# Fitting a minibinder to the helices of FlgN

A helical surface that mixes oily and charged side chains poses a chemical problem: a binder must shield the first kind from water without leaving the second buried and unpaired. The target here is the flagellar biosynthesis protein FlgN from Thermoanaerobacteraceae, and the binder is a 67-residue minibinder. All structures and outcomes below come from computation, not from binding measurements.

Target sequence: MISDVKKLIELAEDKLKYLNDMLLLNNELNKAINSQNLDDIKSILGRKQDIINNIDKIDKEFIPMYNLYKKVNRIDSIFNTPNNNAEKSVLKGILIEIRSTLERIKDVEDKNIEDINSAFKNLEDKLSDLSKGKKGYIEYLKYYTPGSYFVDKKR

Starting binder: MDELEKKKEELKEVLKKLAEYEDEEDEPDAGNNYGIIRGVLGEDNIKAYKLRYQILVIFDKKEKNKS

Each candidate makes one replacement in the running best, initially the starting binder, and is compared with it.

## 1. D60W

What happens when tryptophan replaces Asp60 in the binder's third helix?

The replacement is predicted to be damaging. Asp60 rests against the target's Leu38, which might seem to invite a nonpolar partner, but the candidate has no reliably modelled binding position. The large, rigid indole may be hard to accommodate here.

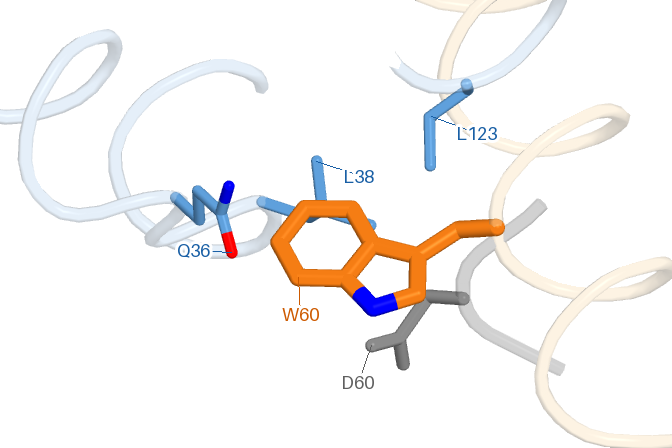
D60W beside the target's Gln36, Leu38 and Leu123, with the old side chain gray, the new one orange and target residues blue. Here and below, any dashes link polar atoms that lie close in one sampled model; some don't hold up in repeat predictions, and the text doesn't count them.

## 2. L41F

Can phenylalanine stand in for Leu41 in the binder's second helix?

Predicted binding is greatly reduced. Leu41 nestles against the target's Met22 and Ile52, whereas the phenylalanine candidate cannot be placed with confidence. Both residues are hydrophobic, so shape is the likely problem: a flat ring may not fit where a branched chain does.

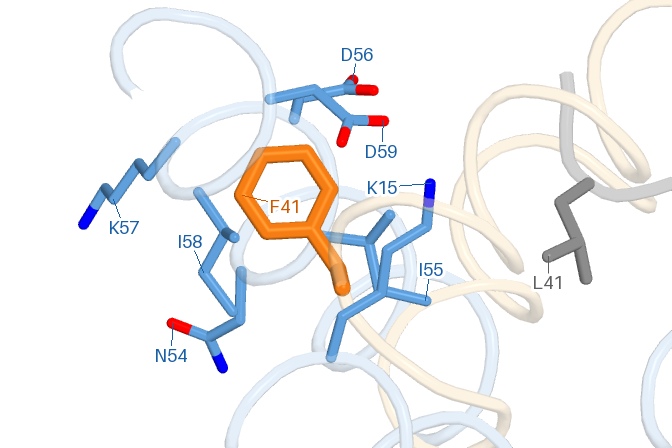
L41F, laid onto the earlier pose, near the target's Lys15, Ile55, Asp56 and Ile58.

## 3. R52N

How does asparagine fare in place of Arg52, in the binder's third helix?

Predicted binding is reduced. Arg52 lies against the target's Ile113, Ile116 and Phe120, a reminder that arginine's long stem can serve as a nonpolar surface. Asparagine probably lacks the reach to cover this patch, and the modelled complex becomes uncertain.

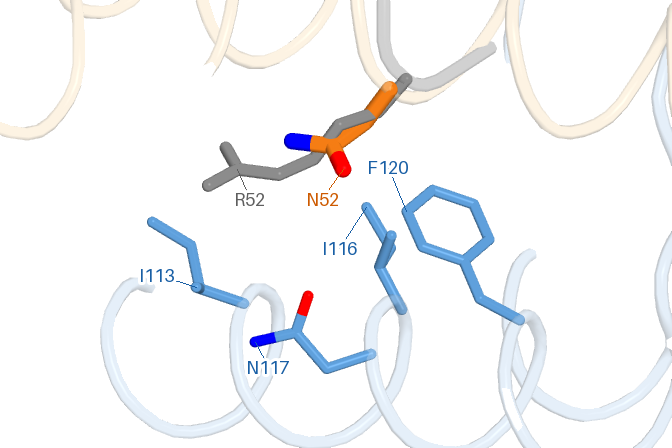
R52N with the target's Ile113, Ile116, Asn117 and Phe120.

## 4. I55Q

What follows if the binder's Ile55, one turn further along, becomes glutamine?

This is predicted to be severely damaging. Ile55 meets the ring of the target's Phe120, and with glutamine no dependable arrangement emerges. A polar amide presumably gives up favorable contact with water for little return against that ring.

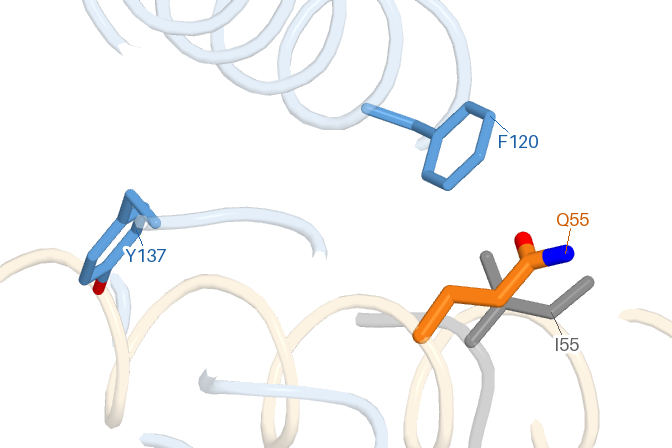
I55Q with the target's Phe120 and Tyr137.

## 5. K62D

What does reversing the charge at Lys62, late in the binder's third helix, do?

Predicted binding is sharply reduced. Lys62 leans on the target's Leu127, and the aspartate candidate finds no convincing position. Lysine has no salt bridge to the target to lose, so the cost may come from trading its hydrocarbon stem for a short carboxylate beside a leucine.

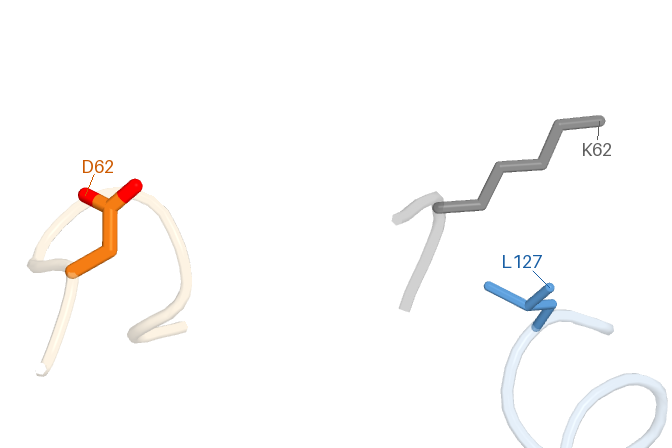
K62D, laid onto the earlier pose, beside the target's Leu127.

## 6. N45K

How does lysine compare with Asn45, early in the binder's third helix?

The replacement is predicted to be highly damaging. Asn45 hydrogen-bonds to the target's Glu109. Lysine could in principle form a salt bridge there, yet the model cannot settle on a complex. The compact amide may fit a space that the longer chain overshoots.

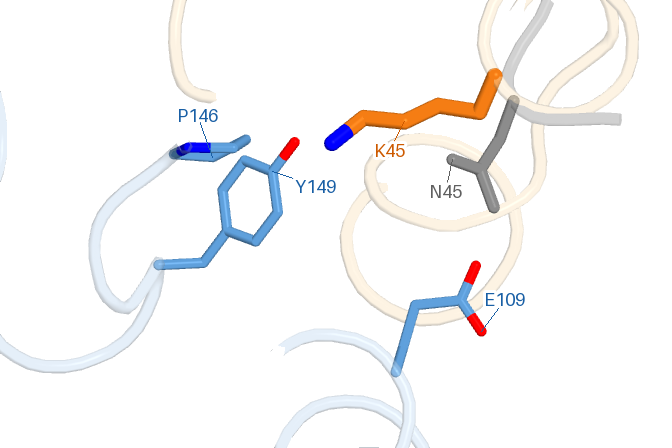
N45K, laid onto the earlier pose, with the target's Glu109, Pro146 and Tyr149.

## 7. I46N

What if the binder's neighboring Ile46 becomes asparagine?

Predicted binding is reduced. Ile46 fits against the target's Lys48, Gln49 and Ile52, while Asn46 offers only a hydrogen bond to Gln49. One exposed polar link apparently does not repay the loss of packing across that surface.

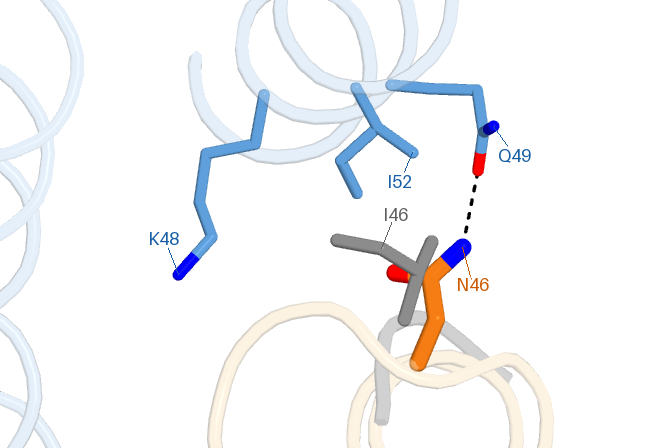
I46N with the target's Lys48, Gln49 and Ile52.

## 8. L18S

What is the effect of serine at Leu18, in the binder's first helix?

It is predicted to be very damaging. Leu18 has no consistent contact with the target, so interface contacts do not explain why the candidate loses a credible binding position. The leucine may instead support the binder's own fold.

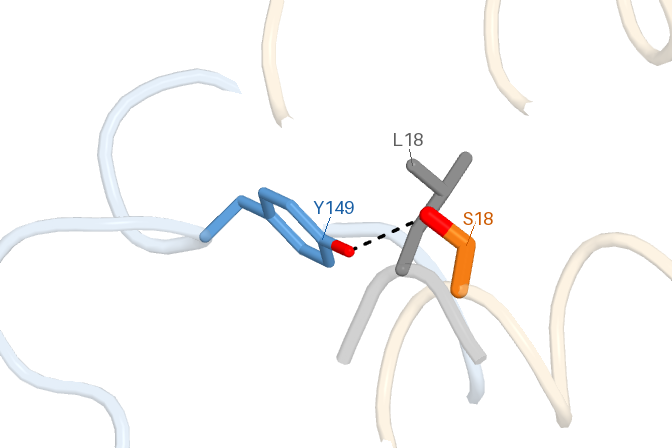
L18S with the target's Tyr149.

## 9. E63V

How does valine do in place of Glu63, near the end of the binder's third helix?

The replacement is predicted to be advantageous. Glu63 touches only the target's Lys126, whereas Val63 keeps that contact and adds Leu127, plausibly a better partner for a nonpolar side chain. Elsewhere, the binder's Glu43 and Lys66 gain hydrogen bonds to the target's Gln49 and Ser131 respectively, while the backbone of the binder's Pro28 loses one to the target's Arg99. This candidate becomes the running best.

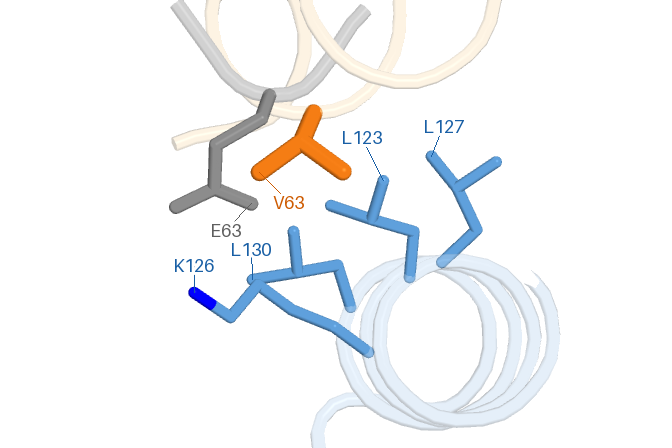
E63V with the target's Leu123, Lys126, Leu127 and Leu130.

## 10. G31F

What does phenylalanine do at Gly31, in the loop after the binder's first helix?

Predicted binding is essentially unchanged. Glycine only grazes the target's Ile98, while the ring reaches Ala12, Lys15, Asp59, Phe62, Leu95 and Ile98. The binder's Arg52 also picks up contact with the target's Ile113. The contacts do not explain the lack of benefit, and Gly31 stays.

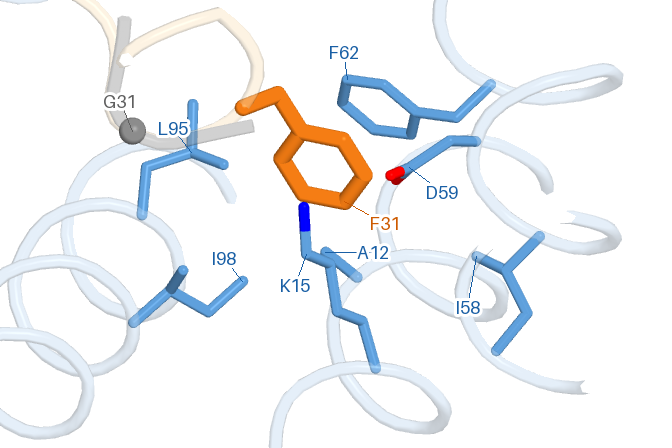
G31F among the target's Ala12, Lys15, Asp59, Phe62, Leu95 and Ile98.

## 11. Y49W

What happens when Tyr49, in the binder's third helix, becomes tryptophan?

Predicted binding is improved. Tyr49 contacts the target's Leu29, Leu45, Lys48 and Glu109, hydrogen-bonding to the last. Trp49 gives up Lys48 but keeps the rest, hydrogen bond included, and adds Ile33, Asn112, Ile113 and Ile116. The indole seems to fill this largely hydrophobic hollow more fully while still serving the glutamate. The running best now carries E63V+Y49W.

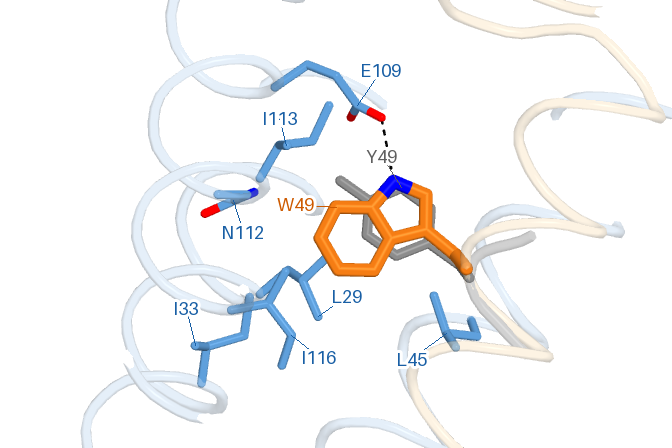
Y49W among the target's Leu29, Ile33, Leu45, Glu109, Asn112, Ile113 and Ile116.

## 12. N65E

Does it matter if Asn65, at the end of the binder's third helix, becomes glutamate?

The replacement is predicted to be tolerated, without gain. Neither side chain makes lasting contact with the target, so the new charge probably sits in solvent. It is not carried forward.

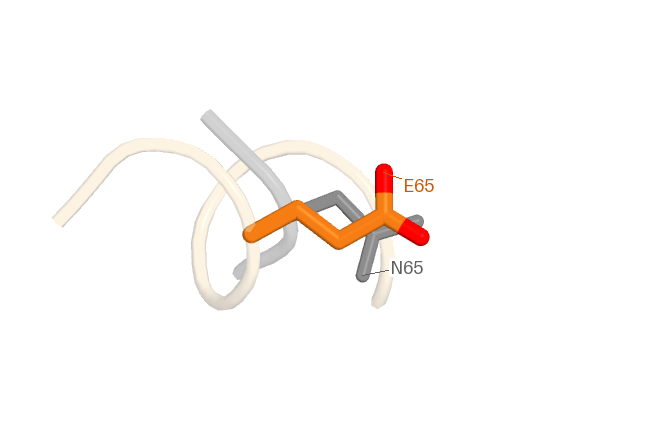
N65E, with no target residue close enough to be drawn.

## 13. D60M

How does methionine fare at the binder's Asp60?

Predicted binding is about the same. Met60 keeps aspartate's contact with the target's Leu38 and adds Gln36 and Leu123. The binder's Val57 gains contact with Leu38, while its Leu56 loses the target's Ile116. Flexible methionine may adapt where tryptophan cannot, although the two are tested in different backgrounds. Asp60 remains.

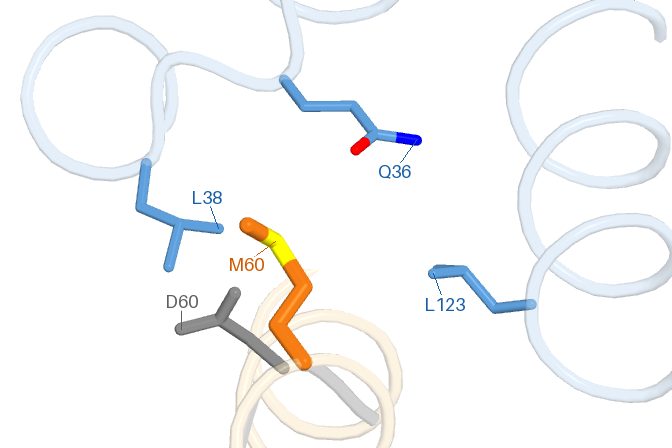
D60M with the target's Gln36, Leu38 and Leu123.

## 14. A30E

What comes of putting glutamate at Ala30, in the binder's loop?

The replacement is predicted to be tolerated but no better. Ala30 has no stable contact in the running best. Glu30 forms a salt bridge with the target's Lys70, hydrogen-bonds to Tyr66, Ser77 and the Ile78 backbone, and lies against Phe79. However, the binder's Asp29 loses its links to Tyr66 and Lys70, suggesting that one carboxylate largely takes over from another. Ala30 is kept.

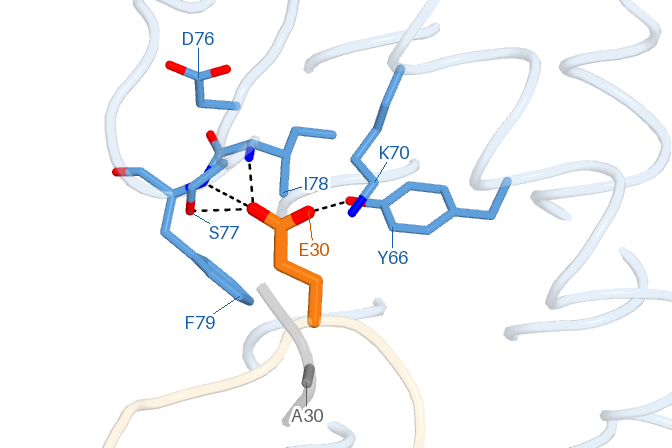
A30E with the target's Tyr66, Lys70, Ser77, Ile78 and Phe79.

## 15. G31F

What does phenylalanine at the binder's Gly31 do now that Trp49 is present?

Predicted binding is again unchanged. Glycine has no regular partner here, while Phe31 reaches the same target residues as before and adds a backbone hydrogen bond to Lys15. The binder's Asp29 gains a hydrogen bond to the target's Ser77, and its Leu41 meets the target's Ile55. Extra contacts alone evidently do not ensure a better prediction, and the replacement is set aside.

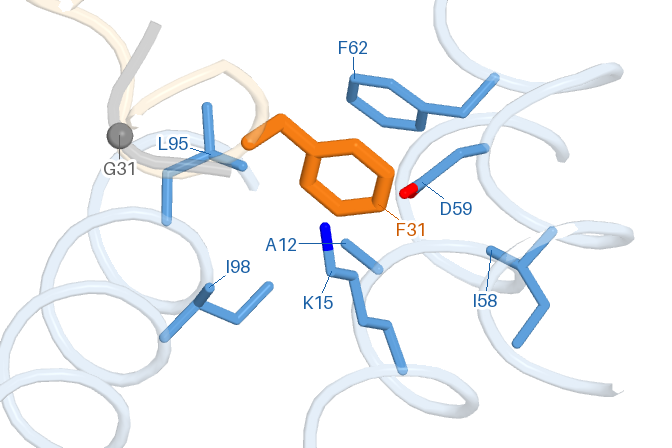
G31F, with the old binder laid onto the new pose, near the target's Lys15, Phe62, Leu95 and Ile98.

## 16. D29G

What happens when Asp29, in the same binder loop, is cut back to glycine?

The change is predicted to be tolerated, with no advantage. Asp29 hydrogen-bonds to the target's Tyr66, pairs with Lys70 and touches Phe79, whereas Gly29 merely brushes Leu95. The binder's Glu27 appears to compensate, contacting the target's Ser77 and hydrogen-bonding to Tyr66 and the Ile78 backbone. The running best retains Asp29.

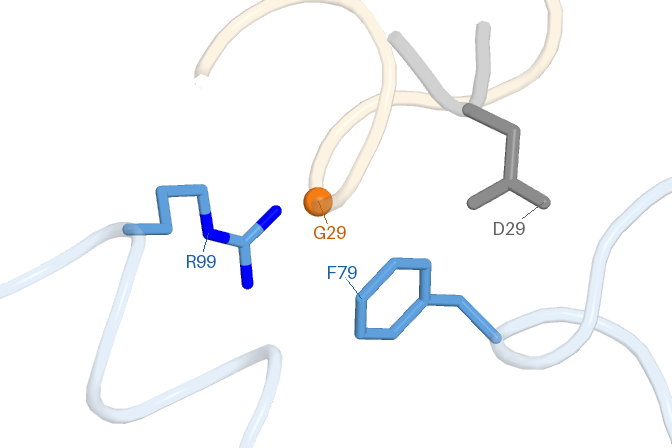
D29G, with the old binder laid onto the new pose, near the target's Phe79 and Arg99.

## 17. V40I

How does isoleucine compare with Val40, in the binder's second helix?

Predicted binding is effectively unchanged. Val40 sits against the target's Lys106 and Glu109, and Ile40 against Ile105 and Lys106. These similar branched side chains seem to make an even trade, so valine stays.

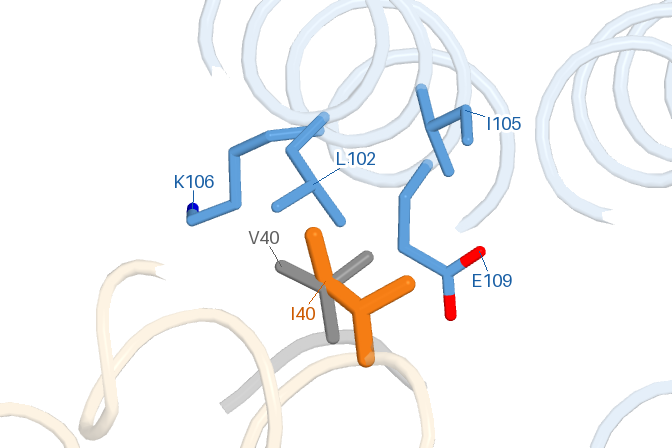
V40I with the target's Leu102, Ile105, Lys106 and Glu109.

## 18. E43I

What if Glu43, at the start of the binder's third helix, becomes isoleucine?

Predicted binding is strongly reduced. Glu43 hydrogen-bonds to the target's Gln49, though it lies near the like charge of Asp56. Isoleucine removes that possible repulsion but scarcely reaches Gln49, and the binder shifts on the target. The polar link may help hold the helix in place.

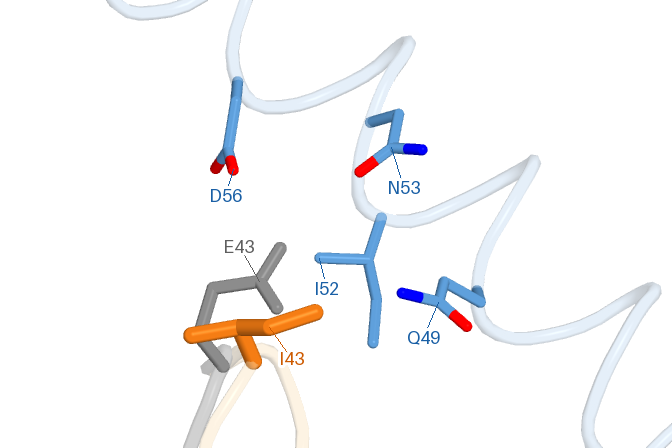
E43I with the target's Gln49, Ile52, Asn53 and Asp56.

## What this target wants from a binder

The best design overall carries E63V+Y49W. Its interface is modelled with confidence, and its predicted binding is greatly improved over the start.

Final binder: MDELEKKKEELKEVLKKLAEYEDEEDEPDAGNNYGIIRGVLGEDNIKAWKLRYQILVIFDKKVKNKS

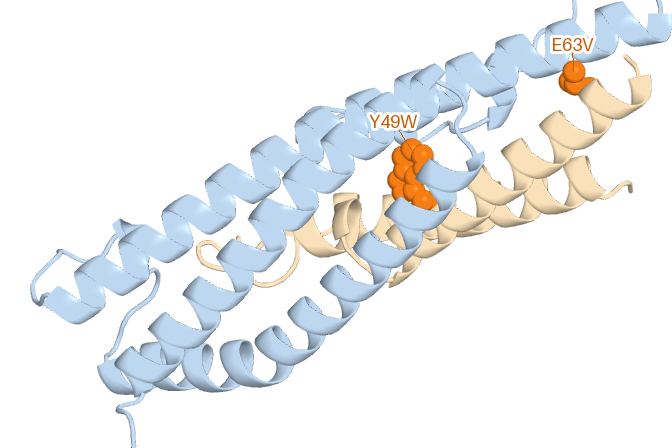
The whole final complex, with the target pale blue, the binder pale orange and the side chains of E63V+Y49W as orange spheres.

The predictions favor a nonpolar stripe along the binder's third helix. Trp49 fills the hollow by the target's Leu29, Ile33 and Ile113, and Val63 meets the target's Leu127. The binder's Ile46 and Ile55, the long stems of Arg52 and Lys62, and the untested Tyr53, Leu56 and Phe59 complete the stripe. In the second helix, leucine is preferred to phenylalanine at position 41, while position 40 accepts valine or isoleucine.

The predictions also favor specific polar links: the binder's Asn45 and Trp49 to the target's Glu109, and its Glu43 to the target's Gln49. Binder positions 29 to 31 and 65 tolerate the replacements tried, but offer no gain.

The changes to avoid, according to the predictions, are shorter or more polar side chains at binder positions 46, 52, 55 and 62, phenylalanine at 41, isoleucine at 43, lysine at 45 and tryptophan at 60. Leu18 is also best kept, although it makes no steady contact with the target.